Designing a minibinder against an Enterobacterales ATPase

A tyrosine on one of the target's helices offers a broad ring to pack against and a hydroxyl for hydrogen bonding. It belongs to an ATPase from Enterobacterales, at a site made of helices, loops and a short strand. All structures and outcomes here are computed predictions that have not been tested in the laboratory.

Target sequence: MDIRNKLIQMLEGSGYTQKKVATKTGLSTAVISQYLKGNYNGNIGNVEAALTDFFRREEDRAKHSVVKERFVPTQLATLALALISNTHADGDIGVIYGPAGMGKSMILREYVAQNKGVILIEADPGYTAKVLLQELAARLGVKKTGNIHELSEECIQALTGTGWVVLVDEAELLPYRALEVLRRIHDRSGVSIVLAGMPRLLINLKGSRGEYAQLYSRVGMAMDLATYKDDQSHSDFKMILISLLPDCESVPEEITAAFLKHSKGNYRRMFKLARGVVRSSGINNQGISVGLIERYAGMLIH

Starting binder sequence: MARKMSPANRRKFRQVLRFYRRAQKSFVKFLRDELKNDDLDDEDAKYLAAAIKNAKKNFKKMKRRLRRKFARR

Folding the sequences together gives this model.
């Protein structure tokens, strides 16, 4: 298909106008219009080079968006959701810990989606005790201003008797004082807490002060995701892979094995690998093969 | 009347229980290894002993809850 006909077809579809194409190519709307009509008197080669580069970028964007993360009810996810549900019902503290890329964040978000009375806090390195309280107050719909004591009392009052649960993702990033605040809120309000994070989260909970020791004694269940990989990890991995591949009801074992080998059992790496493989498969109008997977695996260094 | 599990539900119950038992054992092992630390003071030792006791108690409670859940199906 020549470049002009391809542009005409794109403009007939939704989402593109001559103005949008001009913006994304650096060409004027007038140049685009003249090129389409066949009466552009300038350097047609420059226009077509810009359009070719634009088509490549948009095809890359479209292929990238074909592979989307979705919640998959793997056995691991089912077990983790059951831990969260039991902690929620008991008014306890629960811990889910393990290496990055095991799907902890997706599991927490799914619990939020399926249940009421759930607050999700996603920690980052910038969290202080005050930031934690402000995020919690915002989700409770209470006063977000005041010192740490005033914010804590507002949150405790709002949480008392609710039977709610607070889920904290990346909890190992919370400073000592923020974990202390969470313990106090739990003790005073009876709210359930689930902490999810890297294995160092257990070491942080032990801490160098007695208050961490007290938090540790309130942990009812802890789930070590690393203990899972000896059982059903292949079956779970296959379920996730099928969900990532377009129009796929089953995957040949050799393809599953290649994805498993080169993702090293890491779901984040598998997502990146699947995204590149699906995009390349679509561009080259070829099926997914072990060879294609291996070529893209060599490009995934991080 | 006594609660009974179907054969299919019994298999699912055992699968779920095995994963939770493994997780509980991993957590208890971590706590016990920390109890062997020569630098541990008496307060921390009480804390770790309480944590081990609670982990075992809560596993028994979770097991009982799971058994009831699978017996109804």
């Amino acid at each position: 298909m020549d470049i002009r006909n391809k542009l005409i077809q794109m403009l007939e579809g939704s989402g593109y106008t001559q103005k949008k194409v001009a913006t994304k190519t650096g060409l004027s709307t007038a140049v685009i219009s003249q090129y389409l009509k066949g009466n552009y008197n300038g350097n047609i080669g420059n226009v077509e080079a810009a359009l070719t580069d634009f088509f490549r970028r948009e095809e890359d964007r479209a292929k990238h968006s074909v592979v989307k993360e979705r919640f998959v009810p793997t056995q691991l996810a089912t077990l983790a959701l059951a831990l969260i549900s039991n902690t929620h019902a008991d008014g306890d503290i629960g811990v889910i810990y393990g290496p990055a890329g095991m799907g902890k964040s997706m599991i927490l978000r799914e619990y939020v989606a399926q249940n009421k009375g759930v607050i999700l806090i996603e920690a980052d390195p910038g969290y202080t005790a005050k930031v934690l309280l402000q995020e919690l107050a915002a989700r409770l719909g209470v006063k977000k201003t005041g010192n740490i004591h005033e914010l804590s009392e507002e949150c405790i009052q709002a949480l008392t008797g609710t039977g709610w649960v607070v889920l904290v993702d990346e909890a190992e990033l919370l400073p000592y004082r923020a974990l202390e605040v969470l313990r106090r809120i739990h003790d005073r309000s009876g709210v359930s807490i689930v902490l999810a994070g890297m294995p160092r989260l257990l070491i942080n909970l032990k801490g160098s002060r007695g208050e961490y020791a007290q938090l540790y004694s309130r942990v009812g269940m802890a789930m070590d995701l690393a203990t899972y990989k000896d059982d059903q990890s292949h079956s779970d991995f296959k379920m996730i892979l099928i969900s990532l591949l377009p129009d796929c009801e089953s995957v040949p074992e050799e393809i599953t094995a290649a994805f498993l080998k080169h993702s090293k059992g890491n779901y984040r790496r598998m997502f990146k690998l699947a995204r590149g493989v699906v995009r390349s498969s679509g561009i080259n109008n070829q099926g997914i093969s072990v060879g294609l997977i291996e070529r893209y695996a060599g490009m995934l260094i991080h | 009347m006594a609660r009974k599990m179907s054969p299919a539900n019994r298999r699912k119950f055992r699968q779920v229980l095995r994963f939770y038992r493994r997780a509980q054992k991993s957590f208890v092992k971590f706590l016990r290894d920390e109890l062997k630390n020569d630098d541990l003071d008496d307060e921390d030792a009480k804390y770790l002993a309480a944590a081990i006791k609670n982990a075992k108690k809560n596993f028994k409670k979770m097991k009982r809850r799971l058994r009831r859940k699978f017996a109804r199906r």

That tyrosine is target Y216, and the 73-residue binder meets the site with two helices. Each candidate carries one or more swaps in the parent sequence, meaning the best binder design so far.

Problem: Binder F27, in the first helix, lies against target L202, Y216, V219 and A222. What does F27M do?

Solution: It gives a poorer predicted binder, with no reliable placement on the target. Methionine is hydrophobic but flexible, so this position may need the flat, rigid shape of a ring.

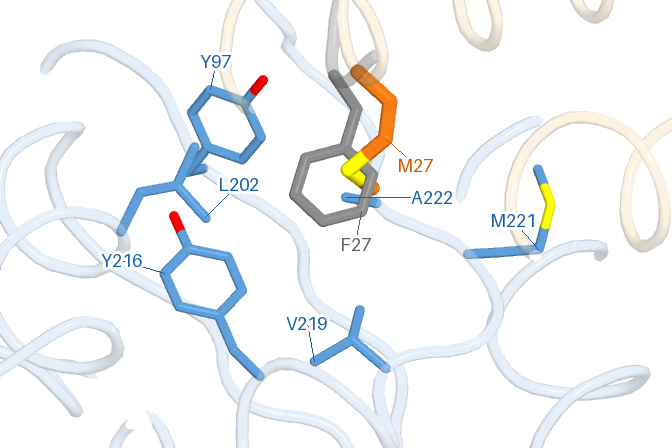
F27M laid onto the parent's pose near target L202, Y216, V219 and A222, with the old side chain gray, the new one orange and target residues blue. Here and below, any dashes link polar atoms that lie close in one sampled model; the text counts only contacts that most of the models share.

Problem: Binder R18 has no steady partner, F19 touches target Q75, L79, Y228 and Q232, and binder Y47 meets target A213, Q214 and S217. How does R18Y/F19I/Y47W fare?

Solution: This candidate is a poorer predicted binder, and its pose is uncertain. Reshaping aromatic contacts on both helices may spoil the fit, though no single swap can be blamed.

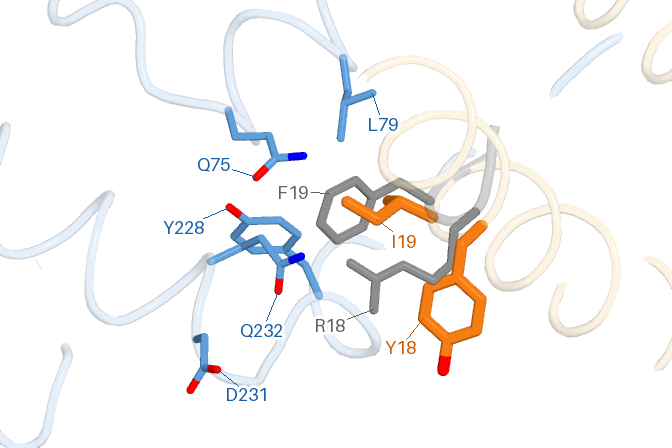
F19I and R18Y near target Q75, L79, Y228 and Q232.

Problem: Binder R22, in the first helix, grazes target T227. What follows from R22K?

Solution: Predicted binding is about the same, and the parent sequence stays. Lysine brushes target T227 and D230, probably changing little because it keeps a positive charge at the interface's edge.

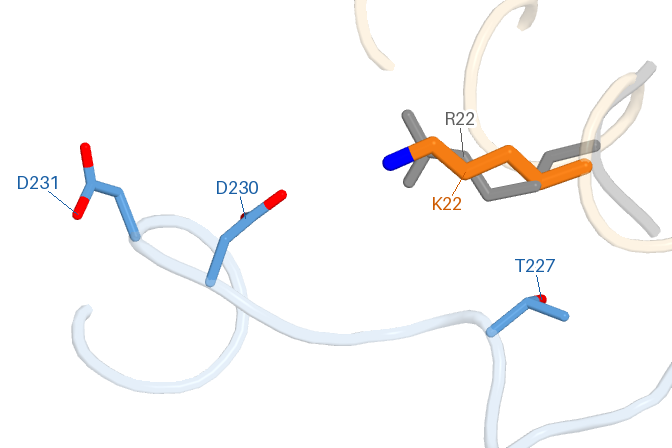
R22K beside target T227, D230 and D231.

Problem: Binder L31 and A51 rest on target Y216 from different helices, while binder R22 skims target T227. What happens with R22I/L31V/A51L?

Solution: The result is a poorer predicted binder that cannot be placed with confidence. Shortening one neighbor of target Y216 while enlarging another may disrupt packing, but the lost charge could also matter.

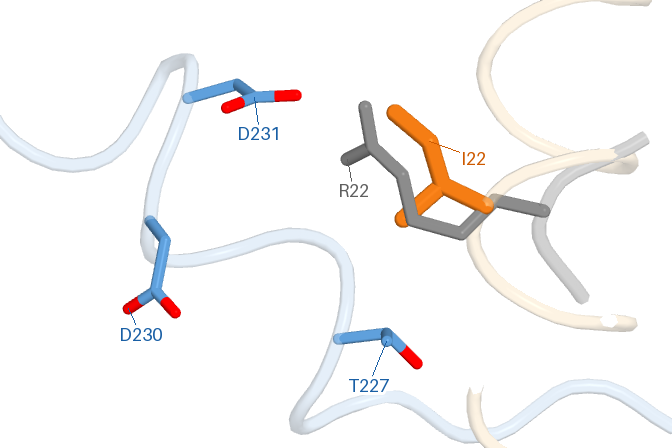
R22I beside target T227, D230 and D231.

Problem: Binder D39 sits in the loop between the helices, without lasting target contact. Does D39E matter?

Solution: It yields a better predicted binder and becomes the parent sequence. The longer acidic side chain still has no steady partner. Binder F19 gains packing on target T227, but the contacts do not clearly explain the improvement.

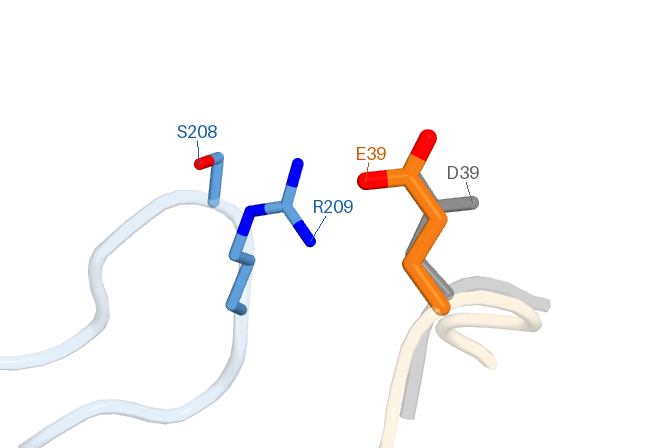
D39E near target S208 and R209, with the old binder laid onto the new pose.

Problem: The methyl group of binder A51, in the second helix, touches target Y216. What is the effect of A51G?

Solution: The candidate is a poorer predicted binder. Glycine only skims target Y216 and S217. Binder N58 gains a hydrogen bond to target D92, but binder R22, S26 and F27 lose packing on target T227, D224 and Y216, respectively. Removing the methyl, with nothing to compensate, may shift how the binder sits.

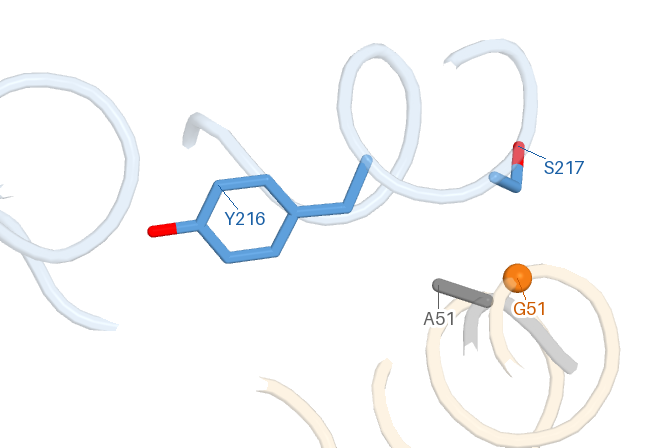
A51G next to target Y216 and S217.

Problem: Binder F30 contacts target L202 and Y216, binder L31 shares that tyrosine, and the binder's terminal R73 has no steady partner. How does F30N/L31F/R73S compare?

Solution: It is a far poorer predicted binder, lacking a dependable pose. Trading a buried ring for a small polar amide at position 30 is a plausible cause, though that swap is not tested alone.

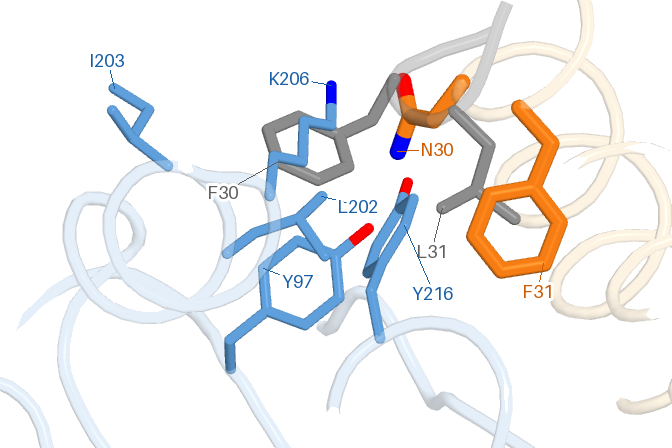
F30N and L31F near target L202, K206 and Y216.

Problem: Binder F19, in the first helix, now nestles against target L79, M223, T227 and Y228. What comes of F19L?

Solution: A far poorer predicted binder results, with no trustworthy placement. Leucine preserves hydrophobicity, so the patch probably needs the ring's reach and shape. The earlier candidate containing F19I fits that reading.

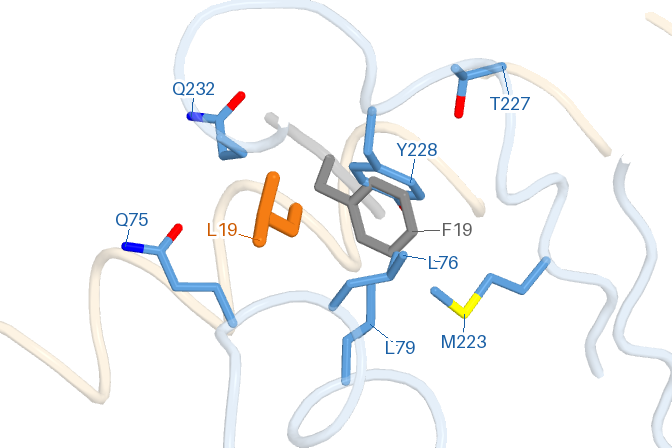
F19L among target L79, M223, T227 and Y228.

Problem: Binder A23 lightly touches target A222, M223, D224 and T227. Binder L48 meets target A213 and Y216, and binder A51 also meets that tyrosine. What does A23Q/L48Y/A51G do?

Solution: It makes a better predicted binder, and all three swaps carry forward. Q23 packs against target M223 and hydrogen bonds to T227 and the D224 backbone. Binder Y48 keeps leucine's partners, while G51 makes only glancing contact. Since A51G alone was unfavorable, its companions probably compensate, perhaps through glutamine's reach to the target strand.

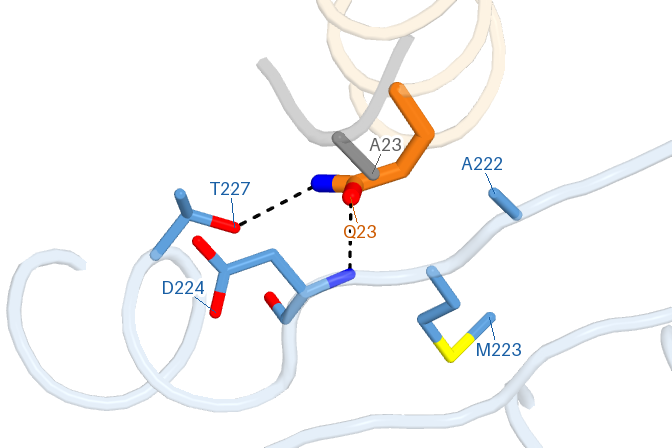
A23Q beside target A222, M223, D224 and T227.

Problem: Binder N54, in the second helix, just reaches target D92 and the stretch from S217 to G220. How does N54H fare?

Solution: This is a better predicted binder and the new parent sequence. Histidine hydrogen bonds to target D92 and the R218 backbone, and packs against R218 and V219. Its larger polar ring seems to bridge a gap that asparagine left open.

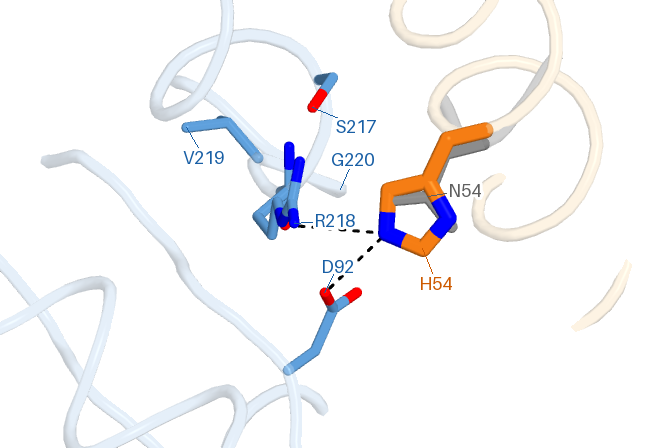
N54H near target D92, R218 and V219.

Problem: Binder L31, in the first helix, leans on target Y216. What happens with L31F alone?

Solution: The swap produces a poorer predicted binder. Phenylalanine touches target Y216 and S217, but binder H54 loses its packing on target V219. With these neighbors, the extra bulk may nudge the binder out of place.

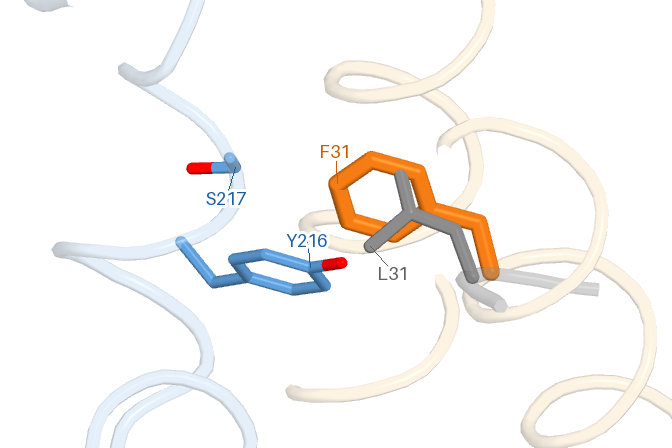
L31F against target Y216 and S217.

Problem: Binder L40 is a loop residue with no persistent target contact. What does L40V change?

Solution: The candidate is a comparable predicted binder and is not kept. Valine finds no steady partner either, which probably explains why the smaller side chain is tolerated.

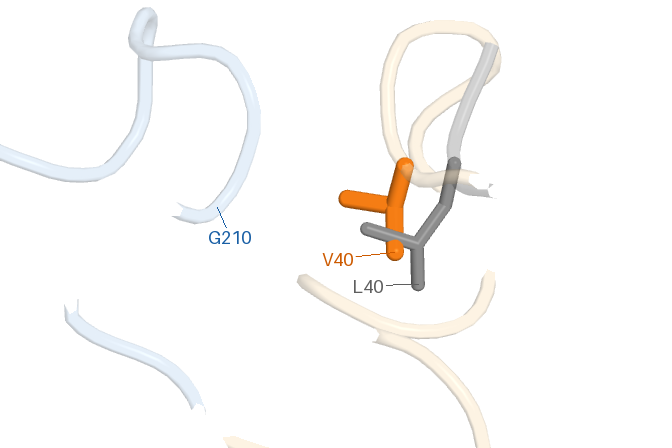
L40V near target G210.

Problem: Binder K46, in the second helix, has no regular partner on the target. What does the charge reversal K46E do?

Solution: Predicted binding is essentially unchanged, so the parent sequence stands. Glutamate also stays clear of the target, suggesting that charge here matters little.

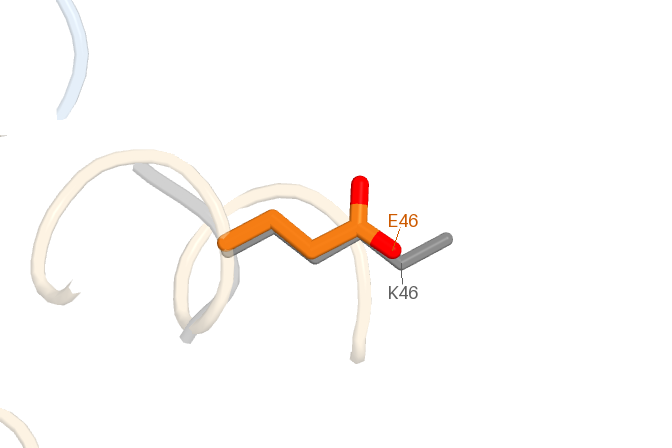
K46E, with no target residue close enough to be drawn.

Problem: Binder Q23 touches target M223 and hydrogen bonds to T227 and the D224 backbone. How does Q23E compare?

Solution: It is a poorer predicted binder. Glutamate keeps those contacts, while binder Y20 loses target M223 and binder F30 gains target K206. A negative charge beside the target's acidic D224 is the likely cost, since the shape hardly changes.

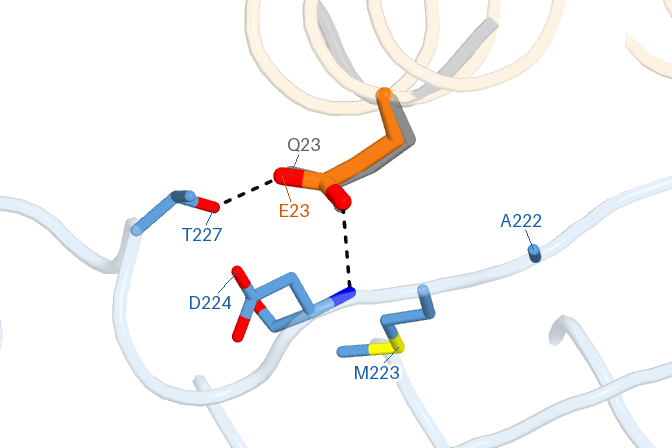
Q23E beside target M223, D224 and T227.

Problem: Binder L31 still rests against target Y216. What is the effect of L31Y?

Solution: Tyrosine makes a poorer predicted binder. It packs against target Y216 and S217 and hydrogen bonds to the Y216 backbone. Other hydrogen bonds appear too, yet binder Y47 and Y48 lose packing on target S217 and Y216, respectively. As with L31F, a large ring may displace neighbors in this parent sequence.

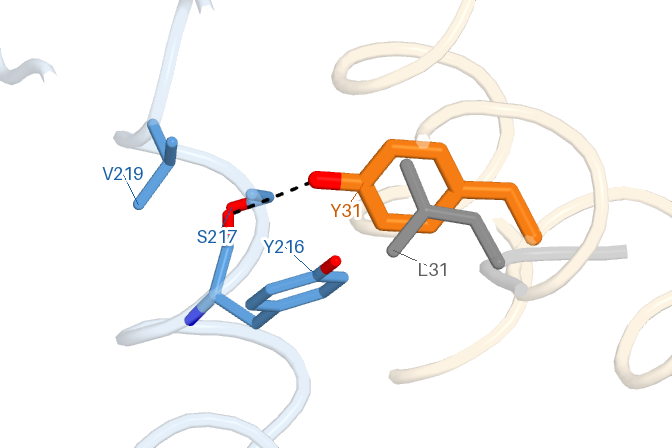
L31Y near target Y216, S217 and V219.

Problem: Binder V16 touches target L79, binder N58 hydrogen bonds to target D92 and lies against G220, and binder F70 has no steady contact. What follows from V16A/N58S/F70Y?

Solution: A better predicted binder emerges and becomes the parent sequence. S58 keeps asparagine's contacts with a shorter side chain, A16 only grazes target L79, and binder Y70 has no lasting partner. These contacts do not explain the gain or single out a swap.

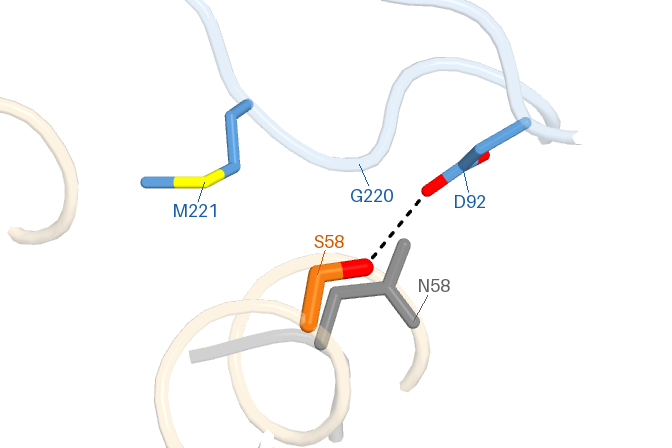
N58S near target D92, G220 and M221.

Problem: Binder F27 now lies against target V219 and A222, binder L31 meets target Y216, and binder L40 brushes target G210. How does F27H/L31F/L40V fare?

Solution: The combination is a better predicted binder and is kept. H27 packs against target Y216 and V219, hydrogen bonding to the tyrosine and to the valine's backbone. Binder F31 touches target Y216 and S217, binder V40 has no steady contact, and binder Y47 gains a hydrogen bond to target Q214. Alone, L31F was unfavorable and L40V neutral, so the smaller, polar ring at 27 may both add bonds and make room for F31. F27H is not tested separately, however.

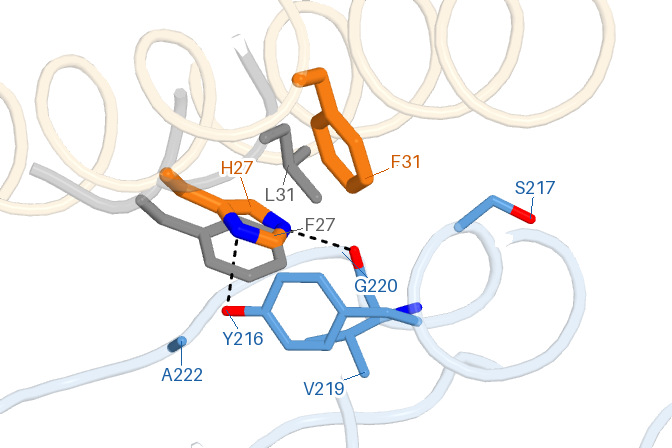
F27H and L31F near target Y216, S217, V219 and A222.

That candidate is the best design overall, and a far better predicted binder than the start, with a confidently modelled interface.

Final binder sequence: MARKMSPANRRKFRQALRFYRRQQKSHVKFFRDELKNDEVDDEDAKYYAAGIKHAKKSFKKMKRRLRRKYARR

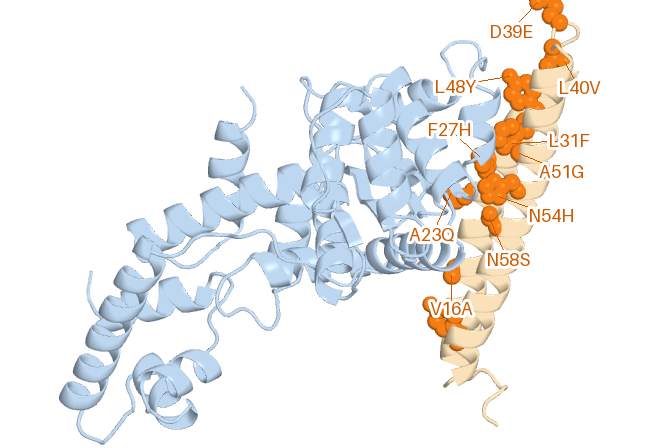
The whole final complex, with the target pale blue, the binder pale orange and side chains that differ from the start as orange spheres.

On the binder's first helix, the predictions favor aromatic F19 and Y20 over the hydrophobic patch around target L79, and a neutral amide at 23 to bond with the D224 backbone and T227. Around target Y216 they favor rings: a polar histidine at 27 and phenylalanine at 30, with phenylalanine at 31 succeeding only in the candidate that also carries H27.

On the second helix, the favored design sets Y47 and Y48 against target A213, offers the hydrogen bond donors H54 and S58 to target D92, packs M62 against target M221 and pairs R65 with target D90. The predictions disfavor replacing the rings at 19 or 27 with nonaromatic side chains, placing an acid at 23, and enlarging 31 or trimming 51 in isolation. Added hydrogen bonds are no guarantee of better predicted binding when neighboring packing is lost.